# Substitutions in a nanobody against a NIPSNAP family protein

Target, a NIPSNAP family protein from a Chloroflexota bacterium: MLYELREYYTEPGLMYKLHARFRNHTLAIWDRLGIEVVGFWEELVGNNQRLTYIIRFKDMADREAKWGAFISDPEWQRVKAETEADGQFVSWVENRLMRPTDYSPLS

Starting nanobody (each chain numbered sequentially): QVQLVESGGGLVQAEGSLRLSCLVSGDALSLYSVGWYRQAPGKQREFVARINARGRTKYADSVRGRFTISKDNSKKTLYLQMGSLQPEDTAVYYCRLDDEGDYWGQGTQVTVSS

Folding the sequences together gives this model.
């Protein structure tokens, strides 16, 4: 399996908009597109403007196909435009594509 | 879907300047963070600079003060103004849509001779 860790950094005070978009829109779109979520984490201690999540794919080809479908999806493009009508609330995204080690409980 | 086309690469002497351009299809430049990455032979691709939809910029430490990222939404073009170029800046430079889109251009070669 291929795992992707993503870190979203929000504009100050706008994390609630990011949570709302995931809760109300993005997770349903990912489910329709077959994008598998491992988990979402917010920090109890650390950076309160950072949301961390992990998704997974079969391999790089699967990632390119499914992520490509997501970013070109008409429902997603409408949701992003509507939720960001008053301005972008995600300042930066960082990602890492990872393979599990042989001792990882996730394979 | 989203297309990114780099241009402006070439051969330049050390201490010289060069301006890279990236044409970005549709409205992606106004909606997403975009940036420049580079890859020298035998090395990993590395971050150079990025600009978000609100116009905020970030630079790698190795280029801060020498390179300037900018964009023109009406021309759908991302720019990288590179000054005080050194041989270590020799690489293929890639334009990237690095918001949720994560698209890459094909790259443009920059070669800095001593």
């Amino acid at each position: 399996m291929l795992y992707e860790l993503r870190e979203y950094y929000t504009e100050p005070g706008l994390m609630y908009k990011l949570h709302a978009r995931f809760r109300n829109h993005t997770l349903a779109i990912w489910d329709r597109l077959g994008i598998e979520v491992v988990g979402f984490w917010e920090e109890l201690v650390g950076n309160n403007q950072r949301l961390t999540y992990i998704i997974r794919f079969k391999d790089m080809a699967d990632r390119e196909a499914k992520w490509g479908a997501f970013i070109s999806d008409p429902e997603w493009q409408r949701v992003k435009a509507e939720t960001e009508a008053d301005g972008q609330f995600v300042s930066w995204v960082e990602n890492r594509l990872m393979r599990p080690t042989d001792y990882s409980p996730l394979s | 879907q989203v297309q990114l086309v780099e241009s402006g690469g070439g051969l330049v002497q050390a201490e010289g300047s060069l301006r890279l351009s990236c044409l970005v299809s549709g409205d992606a430049l106004s909606l997403y963070s975009v940036g420049w990455y580079r890859q020298a032979p035998g090395k990993q691709r590395e971050f150079v600079a990025r600009i978000n939809a609100r116009g905020r910029t970030k630079y790698a430490d190795s280029v801060r003060g020498r390179f300037t990222i900018s964009k023109d939404n009406s021309k759908k073009t991302l720019y990288l103004q590179m000054g005080s170029l050194q041989p270590e800046d020799t690489a293929v430079y890639y334009c990237r849509l690095d918001d949720e889109g994560d698209y890459w251009g094909q790259g443009t070669q920059v070669t800095v001779s001593s």

All structures and effects on binding here are computed rather than measured, and may be mistaken.

Trial 1. With the starting nanobody as the template, what does Y32I+D99E do? Prediction: a loss of binding in silico, so the template stays. Binder Y32 in CDR1 originally rests against target K80, while D99 in CDR3 forms a salt bridge with the same lysine. The variant cannot be placed reliably. Removing the ring or lengthening the acid may disturb the fit around K80, but the effects cannot be separated.

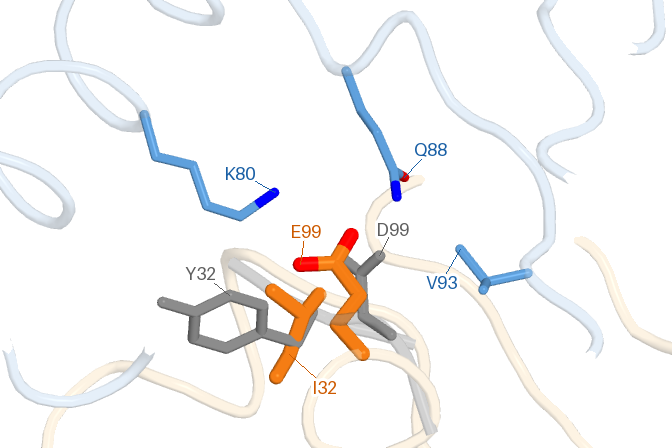
Y32I+D99E laid onto the earlier pose, with old side chains gray, new ones orange, and target K80, Q88 and V93 blue. Each close-up shows one of several predicted models, with close polar atoms joined by dashes; the text counts only contacts that most of the models share.

Trial 2. How does N52Y+D99Q compare with the template? Prediction: about level in silico, and neither substitution is kept. In the template, N52 in CDR2 lies against target W92 and D99 pairs with target K80. Neutral glutamine cannot form that salt bridge, but the variant's pose is too uncertain to show whether the new tyrosine compensates.

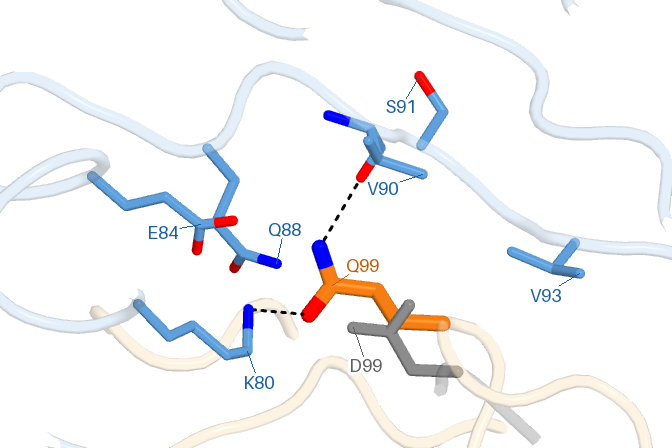
D99Q, shown with target residues including K80, E84 and Q88.

Trial 3. What follows from A28I, a larger hydrophobic side chain in CDR1? Prediction: a computed gain, and this becomes the template. Neither alanine nor isoleucine keeps a consistent contact with the target. Elsewhere, binder Y103 gains a hydrogen bond to the backbone of target G68, while binder R54 loses its bond to the target Q88 backbone and binder K58 leaves target W92. The benefit is probably indirect, perhaps through the shape of CDR1.

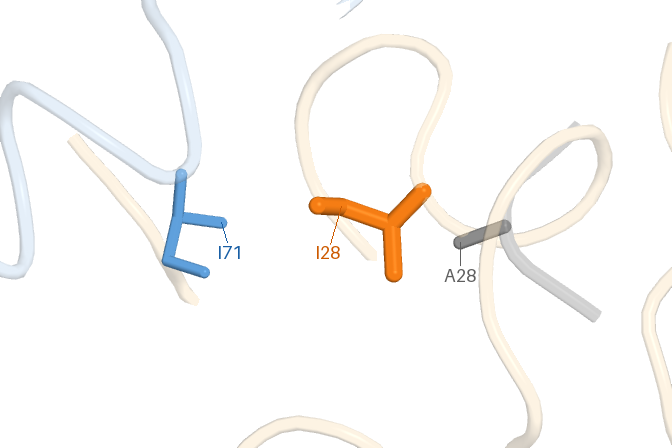
A28I, shown with target I71.

Trial 4. What happens when R54G+K58E makes CDR2 more negative? Prediction: binding is expected to stay much the same, and the template is retained. Binder R54 touches target G87, a contact glycine lacks, and position 58 has no lasting partner as either residue. Binder E100 gains a hydrogen bond to target Y8 as binder D102 loses its salt bridge to target R63. Both positive charges appear dispensable here.

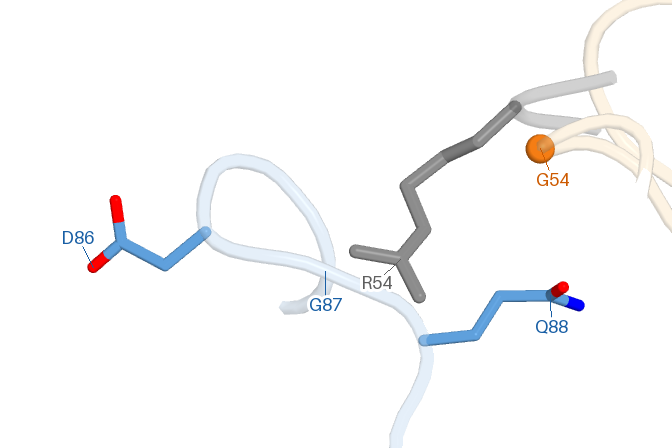
R54G, shown with target D86, G87 and Q88.

Trial 5. How does the binder fare with two tyrosines replaced, Y32F+Y103H? Prediction: it underperforms in silico and is set aside. Template Y32 lies against target I71 and K80, hydrogen bonding to W76 and the I71 backbone. In CDR3, Y103 meets target W67 and bonds to the G68 backbone. The variant has no dependable pose. Phenylalanine lacks the hydroxyl and histidine offers a smaller ring, either of which might account for the result.

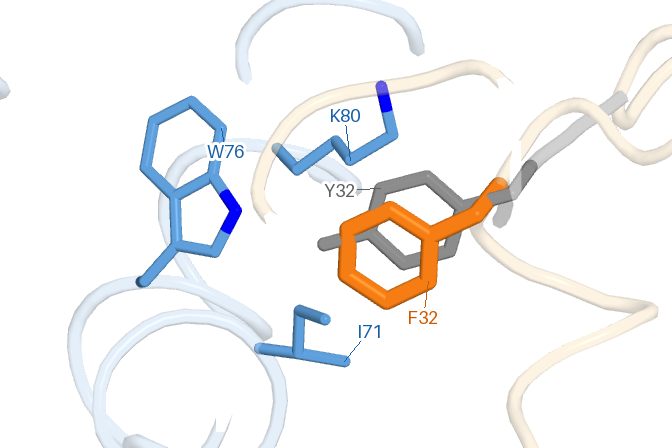
Y32F, shown with target I71, W76 and K80.

Trial 6. What is the effect of Y32I+G101S? Prediction: little computed change, so the template stands. Binder I32 gives up the tyrosine's contacts with target I71, W76 and K80 and only grazes Q88. In CDR3, S101 reaches target I71, where glycine had no regular contact. The pose shifts: binder S33, R50 and D98 engage target W92, E94 and V93 respectively, while binder V2, L31 and N52 lose contacts. These exchanges may roughly cancel.

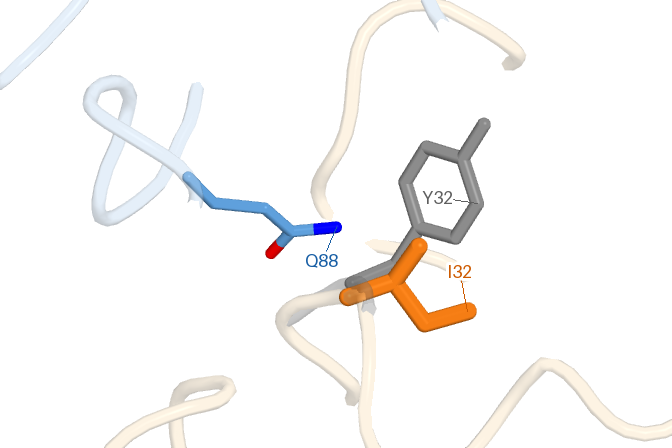
Y32I and target Q88, with the old binder laid onto the new pose.

Trial 7. What comes of exchanging neighboring CDR3 acids through D99V+E100Y? Prediction: a loss in modelled binding, and the pair is dropped. Template D99 pairs with target K80, and the backbone of binder E100 hydrogen bonds to target R6. The variant's placement is unresolved, but uncharged, more hydrophobic side chains plausibly suit these basic surroundings less well.

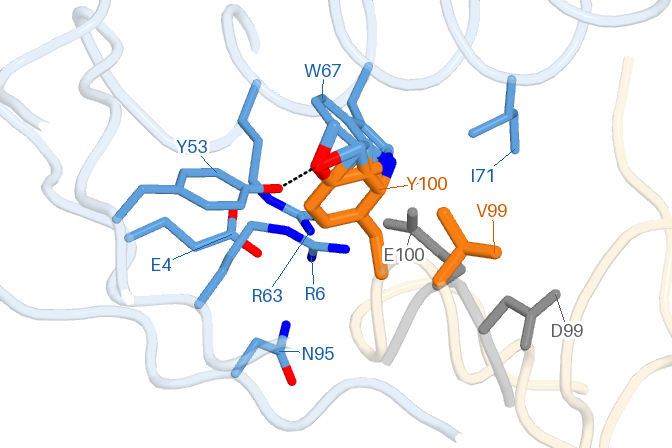
D99V+E100Y, shown with target residues including R6, W67 and I71.

Trial 8. How does D27I in CDR1 affect the design? Prediction: a large computed loss, leaving the template as it is. Binder D27 only brushes target Q77, and with isoleucine no clear binding pose emerges. So slight a contact does not explain the result. The aspartate may help shape the loop, or the site may need a polar residue.

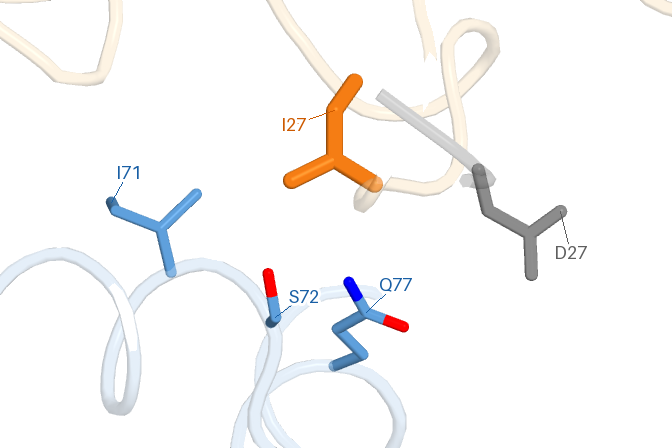
D27I laid onto the earlier pose, with target I71, S72 and Q77.

Trial 9. Where does D99I+Y103H, both in CDR3, leave the binder? Prediction: it underperforms the template in silico and is not kept. Isoleucine cannot reproduce the salt bridge from binder D99 to target K80, and histidine may not match the reach of Y103 toward target W67 and G68. With no reliable pose, and neither substitution tested alone, the cause remains open.

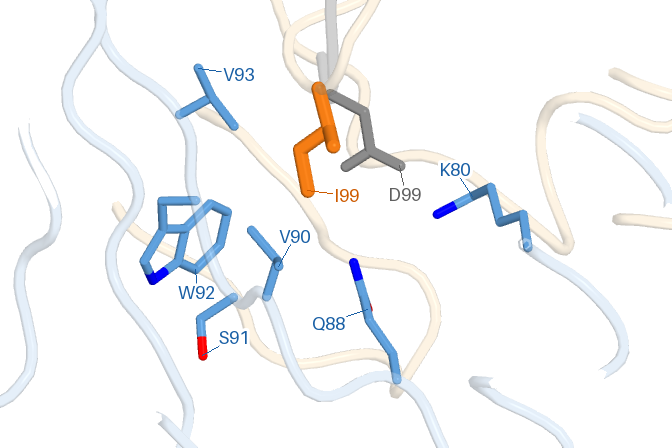
D99I, shown with target residues including K80, Q88 and V93.

Trial 10. What does S33R+D98N, spanning CDR1 and CDR3, produce? Prediction: a large gain in computed binding, making this the template. Binder S33 only skimmed target Q88, whereas R33 lies along W92 and hydrogen bonds to the backbone of V90 and S91. Binder D98 had faint contact with target W92 and V93, whereas N98 rests on W92 and bonds to the V93 backbone. Binder E100 also gains contacts with target Y8 and F70, though Y103 loses its bond to target G68. Both new side chains donate hydrogen bonds, which probably suits exposed carbonyls along this target strand, but neither can be credited alone.

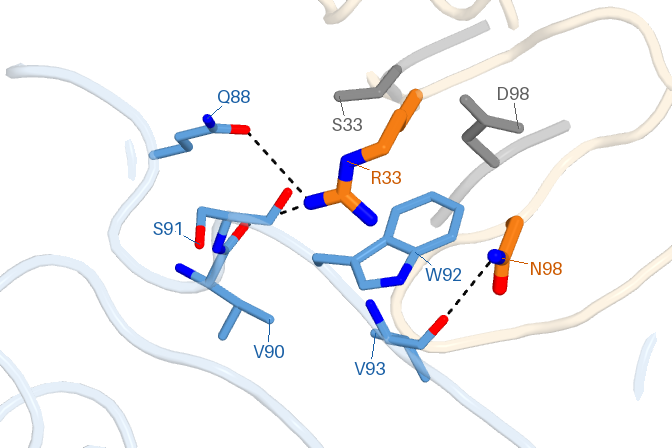
S33R+D98N, shown with target Q88, V90, S91, W92 and V93.

Trial 11. How does R50T+L97I perform? Prediction: it outperforms the template in silico and replaces it. Position 50 in CDR2 touches target W92 both before and after, as position 97 in CDR3 does target I71. Binder framework residue F47 now meets W92, while binder N98 and E100 lose their contacts with target W92 and F70 respectively. The shorter threonine may make room around W92, or isoleucine may fit I71 more closely.

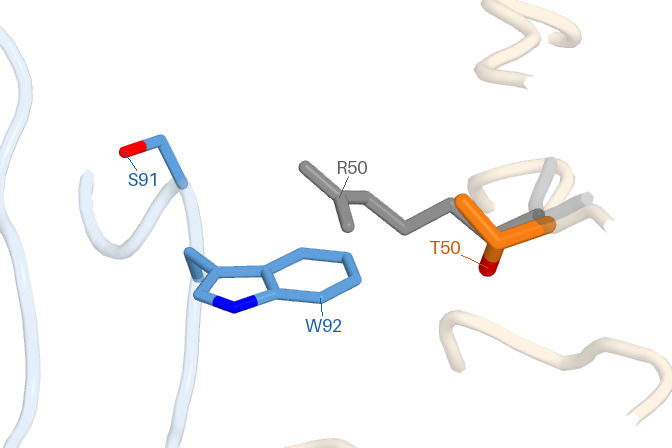
R50T, shown with target S91 and W92.

Trial 12. What results from L31W+Y103F? Prediction: the pair is expected to diminish binding sharply, and is discarded. In CDR1, W31 touches target Q77 and A81 just as leucine did. Binder Y103 lay against target E64 and G68, whereas F103 meets W67, G68 and I71. Binder E100 regains target F70, but binder V2, R33 and I97 lose their packing against target G68, W92 and I71 respectively. The new rings may be accommodated at the expense of the surrounding fit.

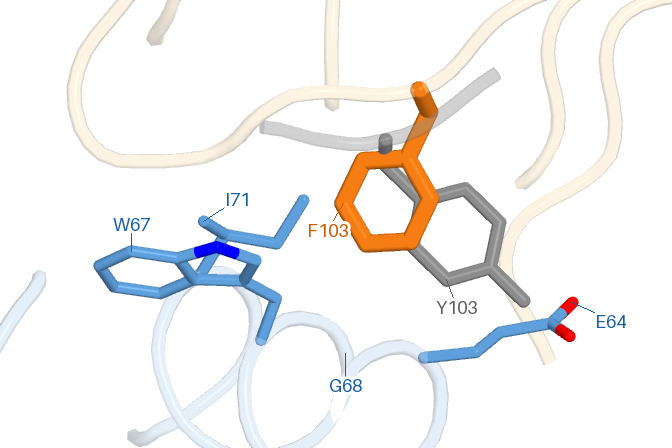
Y103F, shown with target E64, W67, G68 and I71.

Trial 13. What changes with R54N+R56Y in CDR2? Prediction: essentially a tie in silico, and the template is unchanged. Binder R54 hydrogen bonds to the backbone of target E84 and A85 and touches G87, while N54 merely grazes G87 and Q88. The salt bridge from binder R56 to target E11 disappears, and tyrosine finds no stable partner. These polar contacts may be worth little because water competes for them.

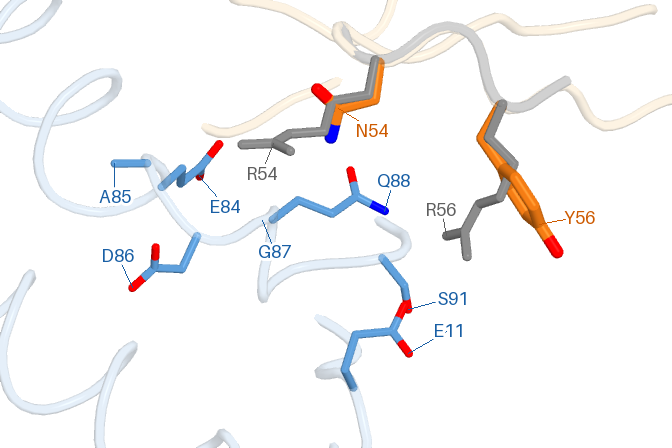
R54N+R56Y, shown with target residues including E11, E84, A85 and G87.

Trial 14. What does the charge reversal E100K do? Prediction: a large loss of modelled binding, so glutamate stays. Binder E100 lies against target Y8, R21 and W76, forms salt bridges with R21 and K80, and uses its backbone to bond to R6 and Y8. The lysine variant has no trustworthy pose. Repulsion from the target's basic residues probably outweighs any attraction to its nearby E84.

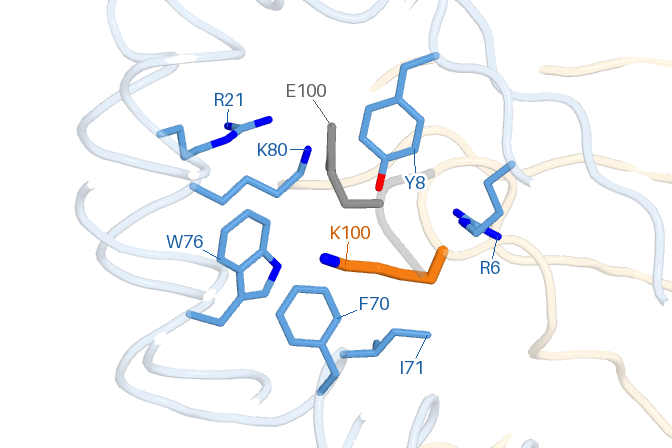
E100K laid onto the earlier pose, with target residues including R6, Y8, R21 and K80.

Trial 15. And what of E100V, an uncharged residue at the same position? Prediction: it underperforms by a wide margin in silico and is not adopted. Valine settles against target W67, F70 and I71, without the glutamate's salt bridges or backbone bonds. Binder D99 also loses target K80, and binder V2 and I97 lose packing, although L31 and N98 gain hydrogen bonds. Together with E100K, this suggests that the site favors an acid and that hydrophobic contact is a poor replacement.

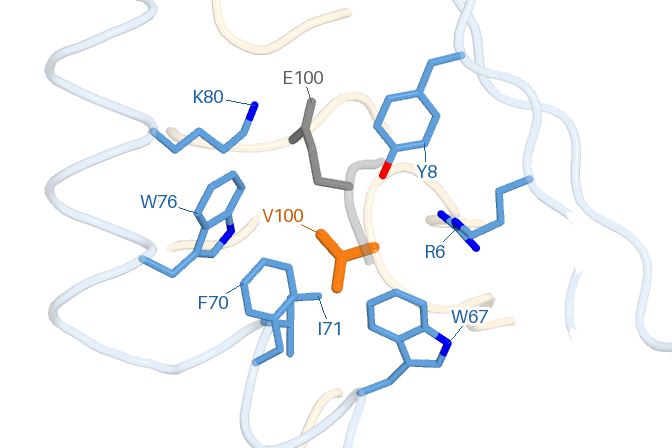
E100V, shown with target residues including W67, F70, I71 and K80.

Trial 16. How does I97V+D99F in CDR3 turn out? Prediction: computed binding falls steeply, and the template stays. Binder I97 touches target I71, while D99 pairs with target K80 and bonds through its backbone to target R6. The variant cannot be positioned with confidence. Valine may shorten the reach to I71, and phenylalanine puts bulk where a charge was, so either could contribute.

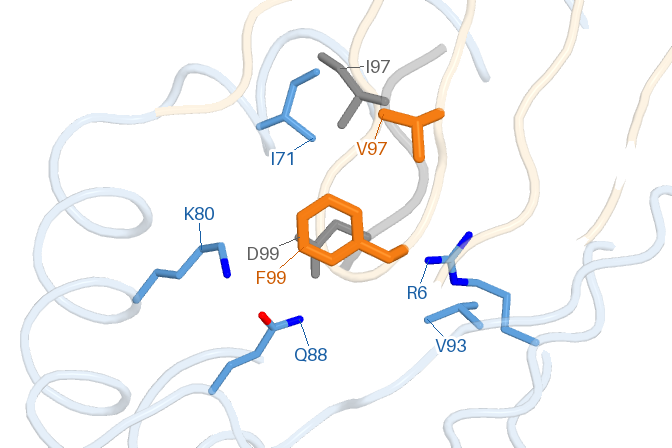
I97V+D99F, shown with target residues including R6, I71 and K80.

Trial 17. What does R54G do on its own? Prediction: no appreciable change in silico, and it is not carried forward. Glycine loses the arginine's bonds to the backbone of target E84 and A85 and its contact with G87. This isolates what trials 4 and 13 suggested: the side chain at binder position 54 seems to add little despite its contacts.

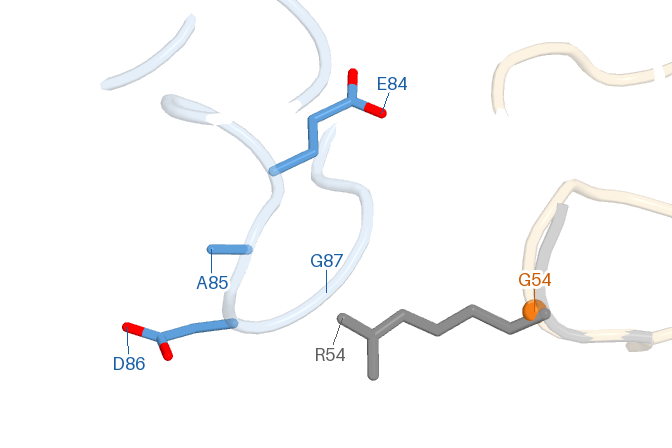
R54G, shown with target E84, A85, D86 and G87.

Trial 18. What happens with two methionines, R33M+E100M? Prediction: a large computed loss, and neither is kept. Binder M33 touches target Q88 in place of the arginine's contacts with V90, S91 and W92. Binder M100 keeps a backbone bond to target R6 and meets I71, but has no salt bridges. Binder R96 and N98 also lose their bonds to target N95 and V93. Methionine offers length without the polar ends these sites seem to favor, though the change at position 100 could explain the loss alone.

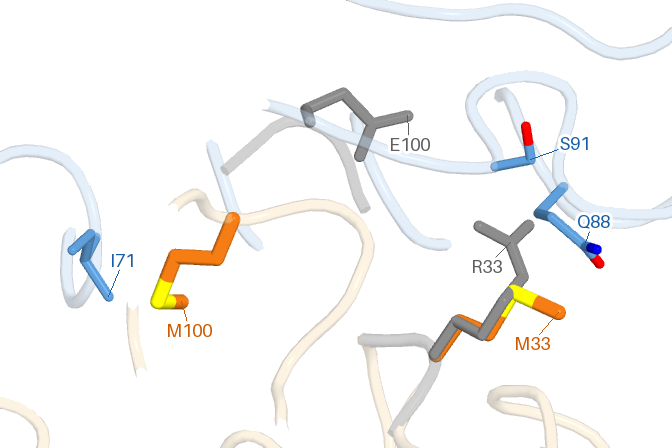
R33M+E100M and target I71, Q88 and S91, with the old binder laid onto the new pose.

Trial 19. How does L31R+N98H compare with the template? Prediction: it is expected to diminish binding, and the template holds. Binder R31 keeps the leucine's contact with target A81, leaves Q77, and bonds through its backbone to K80 and Q88. Binder H98 touches target V93 and bonds to N95, replacing the asparagine's bond to the V93 backbone. Meanwhile binder Y32, R33 and N52 lose hydrogen bonds to target I71, V90 and Q88 respectively. The new bonds may be worth less than those displaced.

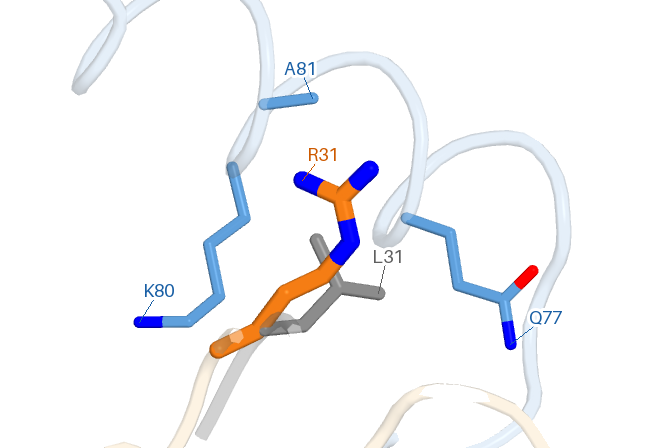
L31R, shown with target Q77, K80 and A81.

The best design overall is the template from trial 11, which carries A28I+S33R+R50T+L97I+D98N. It far outperforms the starting nanobody in silico, and its interface is predicted with confidence.

Final sequence: QVQLVESGGGLVQAEGSLRLSCLVSGDILSLYRVGWYRQAPGKQREFVATINARGRTKYADSVRGRFTISKDNSKKTLYLQMGSLQPEDTAVYYCRINDEGDYWGQGTQVTVSS

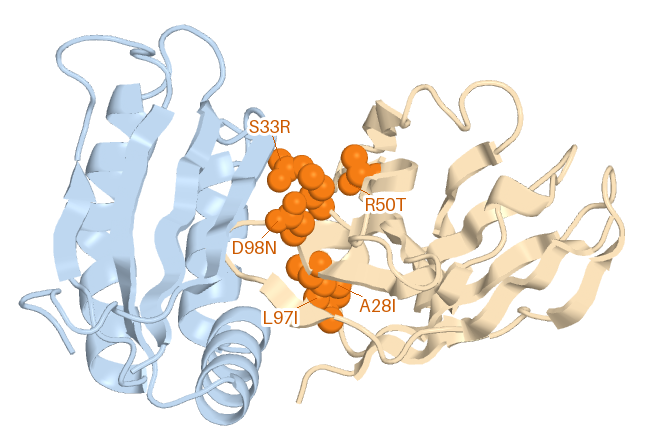
The final complex, with the target pale blue, the binder pale orange, and side chains that differ from the start as orange spheres.

The predictions favor a binder that brings acidic CDR3 residues to the target's basic ones. The clearest case is binder E100, which pairs with target R21 and K80; lysine or valine alone there brings a large predicted loss. Binder D99 also looks worth keeping for target K80. Every variant replacing it lacks a reliable pose, although all carry a second substitution and one ties with its template.

Along target V90 to V93, the predictions favor hydrogen bond donors, binder R33 and N98 as a pair, with F47 and T50 helping to surround target W92. Against the target's helices, they favor binder L31, Y32, I97 and Y103, aliphatic side chains and tyrosines whose support comes from paired substitutions. In CDR1, D27 and I28 are preferred despite little or no target contact, whereas CDR2 positions 54, 56 and 58 appear tolerant of the changes tried.

The modelled results argue against removing the acids at binder positions 27, 99 and 100, and against bulkier residues at position 31 in the combinations tried, where new contacts come at the cost of established ones.